Side-chain substitutions in a nanobody against an Rrf2 family protein

The target is an Rrf2 family protein from Burkholderiales, and the sequence used here may cover only one domain. The site is a mostly helical surface, with a few loop residues, that mixes hydrophobic and polar side chains.

Target sequence: MRLTDFTDYAFRVILYLSVHDDGLSTIQQISDAYQVSKNHLMKIVQLLGERGWVDTVRGRNGGLRLAPHARTLTVGTDCARH

Starting nanobody: QVQLQESGGGLVQAGGSLRLSCAAAGRTSSLIAMGWFRQAPGKEREFVGTMLLELGLTYYADSVKGRFIISRDNAKNTVYLQMNSLKPEDTAVYYCAAAPRPSIRAEDYDYWGQGTQVTVSS

Predicted structure:
């Protein structure tokens, strides 16, 4: 994988998780969405985890999510619209 | 609050280059992404490219990939858009925007500059 492909897919992993923020996502789900091998995604996720962007939850029902500081704020003024 | 100030727009011949700058001021610590959108007359605002500030990761629209480069000067809270190999189709008002989350959608960008005109003559 070229370096530009690695950084492109790292950004796409972050985008995927930001859109699917109502739970955990698996490496397989992301692999299927982007048609990228699980081995390449595991390396990307490892880097993002080391940098504090992605939380990994281990176990049978585990998965990936954005770390709290990488998520948007969704509270406050939105209450006025409901 | 965050204020964005753009500069660097102008008139250039096709094939030429321009560099846009966007300086961020105010409470910038909550910003996650800074990027660029553009709007040609009569068209919807279009994503150009963005950078995740902490990681320095960039992402570009297909129409500009390989020609446009986003970079950052951390010391000045400034993001740049280097535009190379410009085409008449790149003519638009270019907006700097900033968001508290990763996104390529304009709706997710909370802060916007005033816009700077880029005109590429044939």
């Amino acid at each position: 994988m070229r370096l530009t492909d690695f950084t492109d897919y790292a950004f796409r992993v972050i985008l995927y998780l930001s859109v699917h923020d109502d739970g955990l996502s698996t490496i397989q789900q992301i692999s299927d969405a982007y048609q990228v091998s699980k081995n390449h995604l595991m390396k990307i996720v490892q880097l993002l985890g080391e940098r504090g962007w992605v939380d990994t939850v281990r176990g049978r029902n585990g998965g990936l999510r954005l770390a709290p500081h990488a998520r948007t704020l969704t509270v406050g003024t939105d209450c006025a619209r409901h | 609050q965050v204020q964005l100030q753009e500069s660097g727009g102008g008139l250039v011949q096709a094939g030429g280059s321009l560099r846009l700058s966007c300086a961020a001021a105010g409470r910038t610590s909550s910003l996650i992404a800074m990027g660029w959108f553009r709007q040609a007359p009569g068209k919807e605002r279009e994503f150009v490219g963005t950078m995740l500030l902490e990681l320095g990761l960039t992402y570009y629209a297909d129409s500009v990939k390989g020609r446009f480069i986003i970079s950052r000067d951390n010391a000045k809270n400034t993001v740049y858009l280097q535009m190379n190999s410009l085409k008449p189709e790149d003519t638009a008002v270019y907006y700097c925007a900033a968001a508290p989350r990763p996104s390529i959608r304009a709706e997710d960008y909370d802060y916007w500059g005033q816009g700077t005109q880029v005109t590429v003559s044939s």

All structures and outcomes here are computed predictions, untested by experiment. Residues are numbered sequentially along each chain, without an antibody numbering scheme. At each step, a script makes substitutions in the best nanobody so far, called the reference. The first reference is the starting design, which the model cannot place reliably on the target.

Step 1 combines Glu54→Asp in CDR2 with Arg101→Val in CDR3. By the model's reckoning, the variant binds about as well as the reference. One acid is shortened and a positive charge is removed, but the nanobody still has no reliable placement, so neither change is kept.

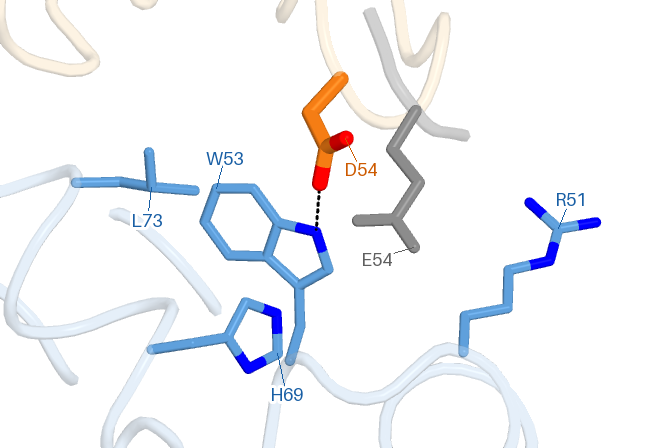
Glu54→Asp near the target's Arg51, Trp53, His69 and Leu73, with the old side chain gray, the new one orange and target residues blue. Only one of the repeated predictions is pictured each time, with dashes for its possible hydrogen bonds; the text goes by what most predictions agree on, which may be fewer bonds.

Step 2 makes Arg101→Val alone, and predicted affinity falls. A long, charged side chain becomes a short, hydrophobic one, but there are no trustworthy contacts to explain the loss.

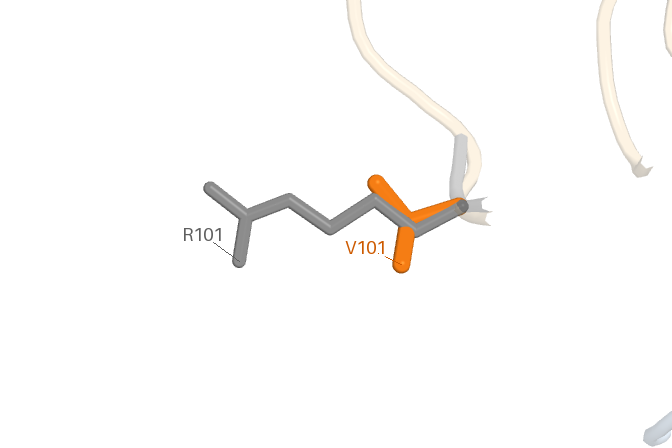
Arg101→Val, with the old binder laid onto the new pose and no target residue close enough to draw.

Step 3 pairs Leu52→Phe with Leu55→Glu, both in CDR2. Per the model, this probably lowers affinity. The loop trades two leucines for an aromatic ring and an acid. With the binding mode still uncertain, the cause is unclear.

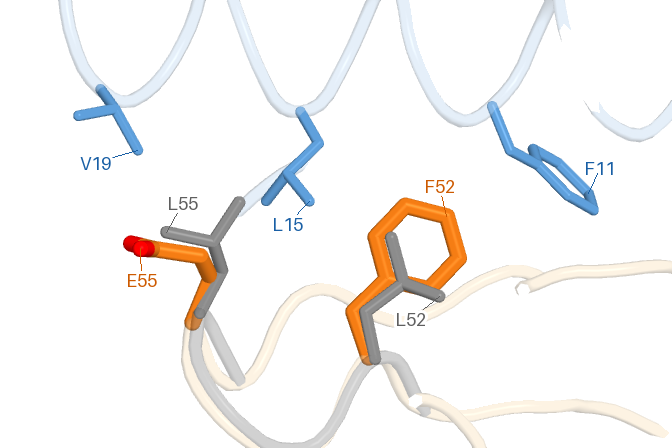
Leu52→Phe and Leu55→Glu, with the old binder laid onto the new pose and the target's Phe11, Leu15 and Val19 drawn.

Step 4 brings Ala33→Gln in CDR1 and Arg101→Gly in CDR3, and predicted affinity is roughly maintained. Adding an amide to one loop and flexibility to another leaves the placement unresolved, and the reference stays.

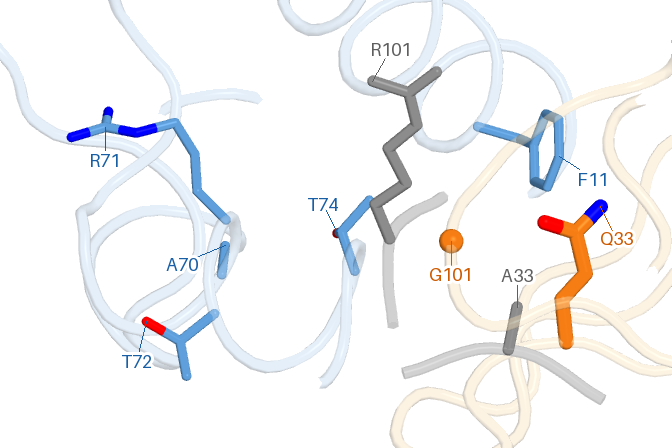
Ala33→Gln and Arg101→Gly with the target's Phe11, Arg71, Thr72 and Thr74.

In step 5, the variant with Glu54→Gly and Tyr59→Phe looks like a worse binder to the model. CDR2 loses a carboxylate and a hydroxyl, but no dependable contacts show whether either matters.

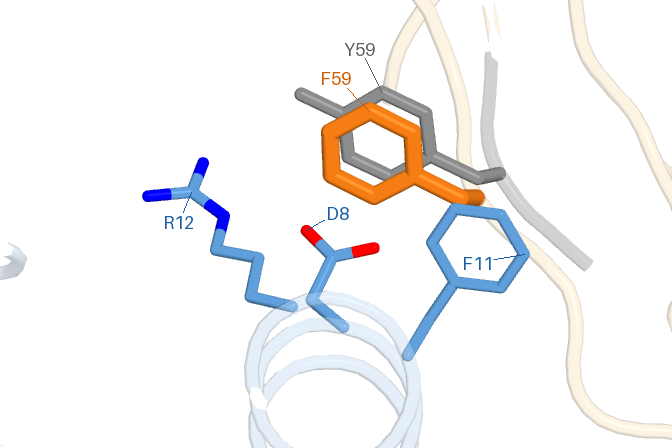
Tyr59→Phe beside the target's Asp8, Phe11 and Arg12.

Step 6 makes Leu57→Ile in CDR2, which the model rates about level with the reference. The side chain stays hydrophobic while its branch moves closer to the backbone. The complex remains ill defined, and the substitution is set aside.

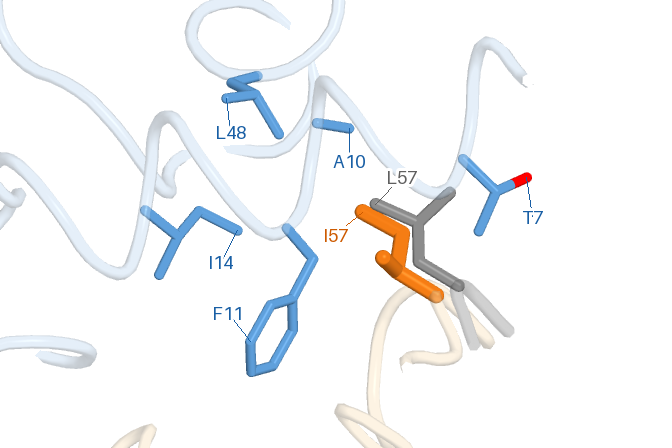
Leu57→Ile among the target's Thr7, Ala10, Phe11, Ile14 and Leu48.

Step 7 introduces Ala33→Asn in CDR1 and Tyr59→Met in CDR2. With both in the sequence, affinity is expected to be higher, and a well-defined complex appears. Asn33 rests against the target's Phe11, while Met59 touches Phe11 and Arg12. Flexible methionine may fit between these side chains better than a rigid ring, although neither substitution is tested alone. This variant becomes the reference.

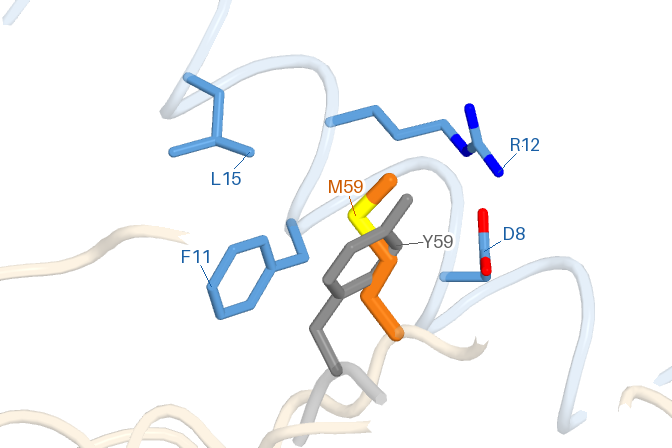
Tyr59→Met with the target's Asp8, Phe11, Arg12 and Leu15.

Step 8 makes Leu57→Pro, which probably lowers affinity, according to the model. In the reference, Leu57 lies against the target's Thr7, Ala10 and Phe11. With proline, the placement becomes unreliable again. Its short ring may fail to cover that patch, or may distort CDR2.

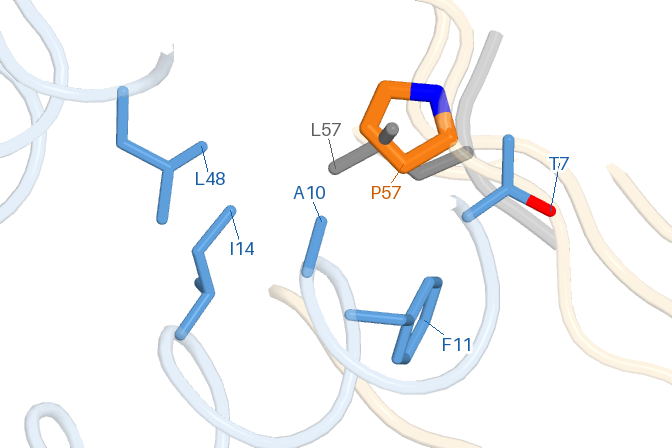
Leu57→Pro facing the target's Thr7, Ala10, Phe11, Ile14 and Leu48.

Step 9 combines Asn33→Tyr with Ile104→Val in CDR3, and predicted affinity worsens sharply. Asn33 had been against the target's Phe11, whereas Ile104 only grazed Phe11 and Leu15. The variant has no settled binding mode. Crowding by the bulky tyrosine is a plausible cause, but the shorter valine may contribute.

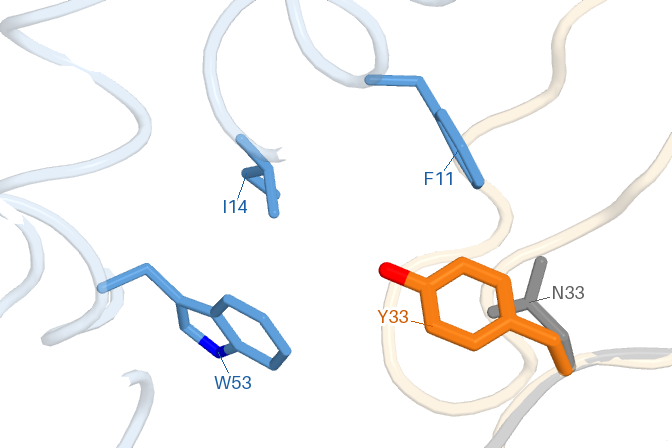
Asn33→Tyr near the target's Phe11, Ile14 and Trp53, with the variant laid onto the earlier pose.

In step 10, Thr50→Trp with Leu52→Val looks far worse for predicted binding. Both CDR2 residues contact the target's Phe11 in the reference, and Leu52 also reaches Trp53. The model can no longer place the variant. Tryptophan may be too large here, valine too short, or both.

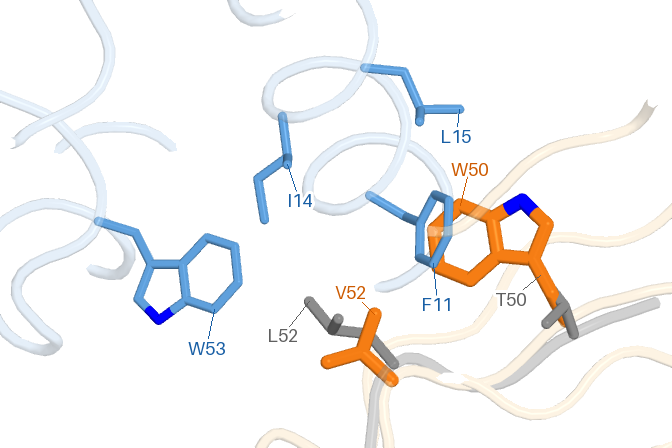
Thr50→Trp and Leu52→Val, laid onto the earlier pose, with the target's Phe11, Ile14, Leu15 and Trp53.

Step 11 pairs Leu57→Pro with Ser103→Ile in CDR3. The model reckons this a much weaker binder and finds no convincing arrangement for it. Ser103 had only brushed the target's Phe11 and Leu15. A larger hydrophobic residue there does not make up for the proline, already unfavorable alone, and may add to the damage.

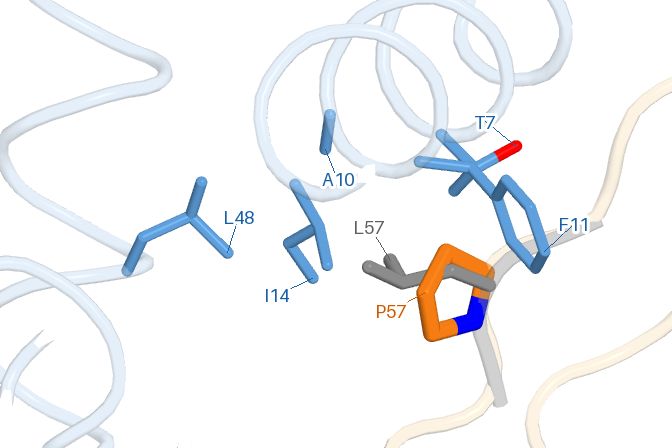
Leu57→Pro, laid onto the earlier pose, near the target's Thr7, Ala10 and Phe11.

Step 12 introduces Asn33→Gln and, in CDR3, Pro102→Ile, leaving expected affinity about unchanged. Pro102 touched the target's Trp53 and Thr74. Ile102 keeps these contacts, adds Phe11 and Leu73, and forms a hydrogen bond between its backbone and that of Leu73. The nanobody's Met59 also reaches Leu15. However, Gln33 only skims Phe11, Glu54 loses a hydrogen bond to the target's His69, and Arg101 leaves the target's Thr77. Gains and losses appear to cancel, so the reference stays.

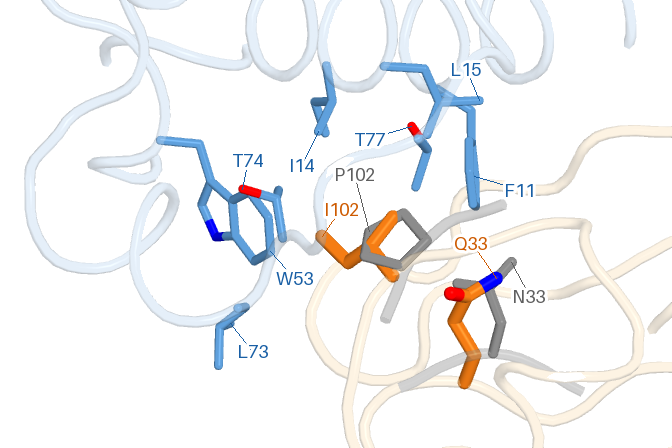
Pro102→Ile and Asn33→Gln with the target's Phe11, Trp53, Leu73 and Thr74.

Step 13 makes Thr50→Ile and Thr58→Ser in CDR2. Per the model, affinity probably drops steeply. Thr50 had contacted the target's Phe11, and the backbone of Thr58 was hydrogen-bonded to the backbone of the target's Asp8. The variant's placement is uncertain. Serine could make the same bond, so the contacts do not readily explain the drop. This is another loss involving a larger residue at position 50, though again with a second change present.

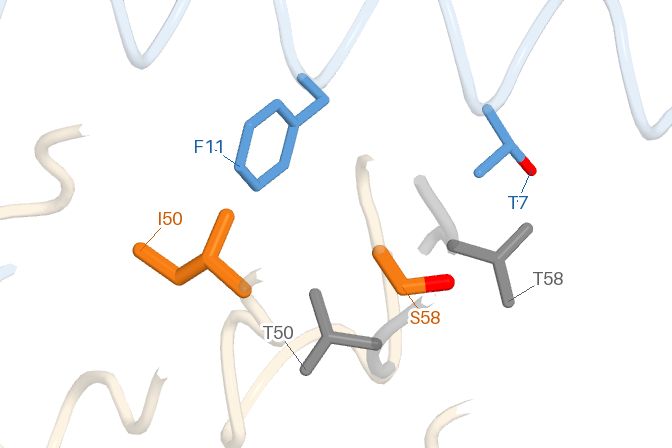
Thr50→Ile and Thr58→Ser near the target's Thr7 and Phe11.

Step 14 makes Leu55→Ile alone, and computed affinity is greatly worsened. Leu55 sits against the target's Arg51 and Trp53, but its isomer yields no reliable complex. Since size and hydrophobicity barely change, shape is the likely issue: branching next to the backbone may spoil the fit or the turn of CDR2.

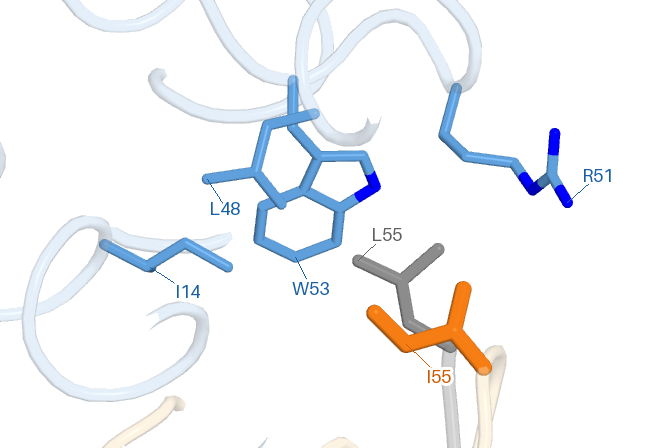
Leu55→Ile, laid onto the earlier pose, with the target's Ile14, Leu48, Arg51 and Trp53.

In step 15, the variant with Leu55→Trp and Leu57→Ile looks like a far poorer binder to the model. The two leucines covered the target's Arg51 and Trp53 and its Thr7, Ala10 and Phe11, respectively, and that defined arrangement is lost. Given step 14, suspicion falls on position 55, where an indole ring may not fit.

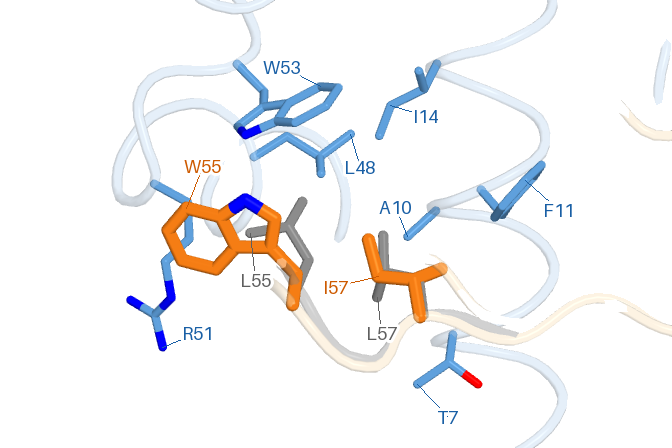
Leu55→Trp and Leu57→Ile, laid onto the earlier pose, with the target's Thr7, Phe11, Arg51 and Trp53.

Step 16 makes Ile32→Thr in CDR1, which by the model's reckoning gives a stronger binder. Ile32 pressed against the target's Leu73, whereas the smaller, more polar threonine hardly reaches it. Reduced contact does not itself explain the gain, though it may give neighboring loops room to settle. This variant becomes the reference.

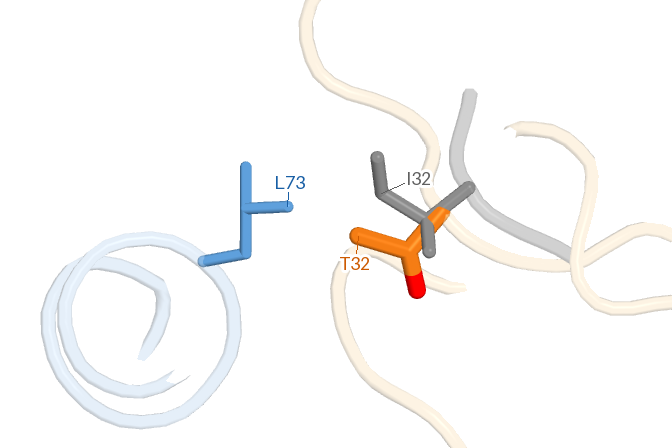
Ile32→Thr beside the target's Leu73.

Step 17 combines Leu57→Ile with Pro102→Val. Once both are in, predicted affinity is much higher. Ile57 covers the same target residues as leucine did: Thr7, Ala10 and Phe11. In this reference Pro102 touches the target's Phe11 and Thr74, and Val102 adds Trp53 and a backbone hydrogen bond with Leu73. Unlike proline, valine has a backbone NH to donate, as did isoleucine in step 12. The nanobody's Thr58 gains a hydrogen bond to Thr7, and the backbones of Thr58 and Tyr60 bond to Asp8, while Asn33 leaves Phe11. The credit cannot be divided between the two substitutions, and both are kept.

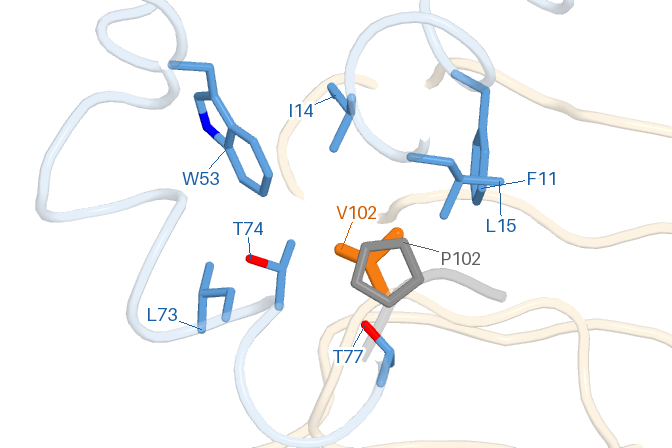
Pro102→Val among the target's Phe11, Trp53, Leu73 and Thr74.

The step 17 variant is the best design overall. It carries Ile32→Thr, Ala33→Asn, Leu57→Ile, Tyr59→Met and Pro102→Val, has a well-defined modelled interface, and is predicted to bind far better than the starting nanobody.

Final sequence: QVQLQESGGGLVQAGGSLRLSCAAAGRTSSLTNMGWFRQAPGKEREFVGTMLLELGITMYADSVKGRFIISRDNAKNTVYLQMNSLKPEDTAVYYCAAAPRVSIRAEDYDYWGQGTQVTVSS

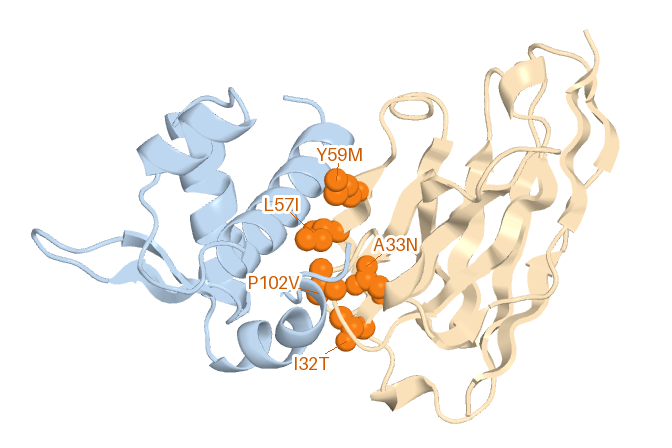
The final complex, with the target pale blue, the nanobody pale orange and the side chains that differ from the start as orange spheres.

For this target, the predictions favor medium-sized, mostly hydrophobic side chains around its Phe11 and Trp53. The nanobody's Thr50, Leu52, Ile57, Met59 and Val102 surround Phe11, while Leu52, Leu55 and Val102 meet Trp53. Position 55 appears to need leucine's particular shape. Position 102 suits a branched residue whose backbone can bond to the target's Leu73, although that bond does not guarantee a gain. At position 32, threonine is preferred to isoleucine.

Polar contacts border this core. The nanobody's Glu54 hydrogen-bonds to the target's Trp53 and His69, and Thr58 and the framework residue Tyr60 anchor the Thr7 and Asp8 edge. Lys65, also in the framework, forms salt bridges with the target's Asp5 and Asp8, despite lying near the like-charged Arg12.

The predictions argue against proline at position 57 and isoleucine at position 55. More tentatively, since these come only in pairs, they disfavor large aromatic rings at positions 33, 50 and 55, isoleucine at 50 and valine at 52.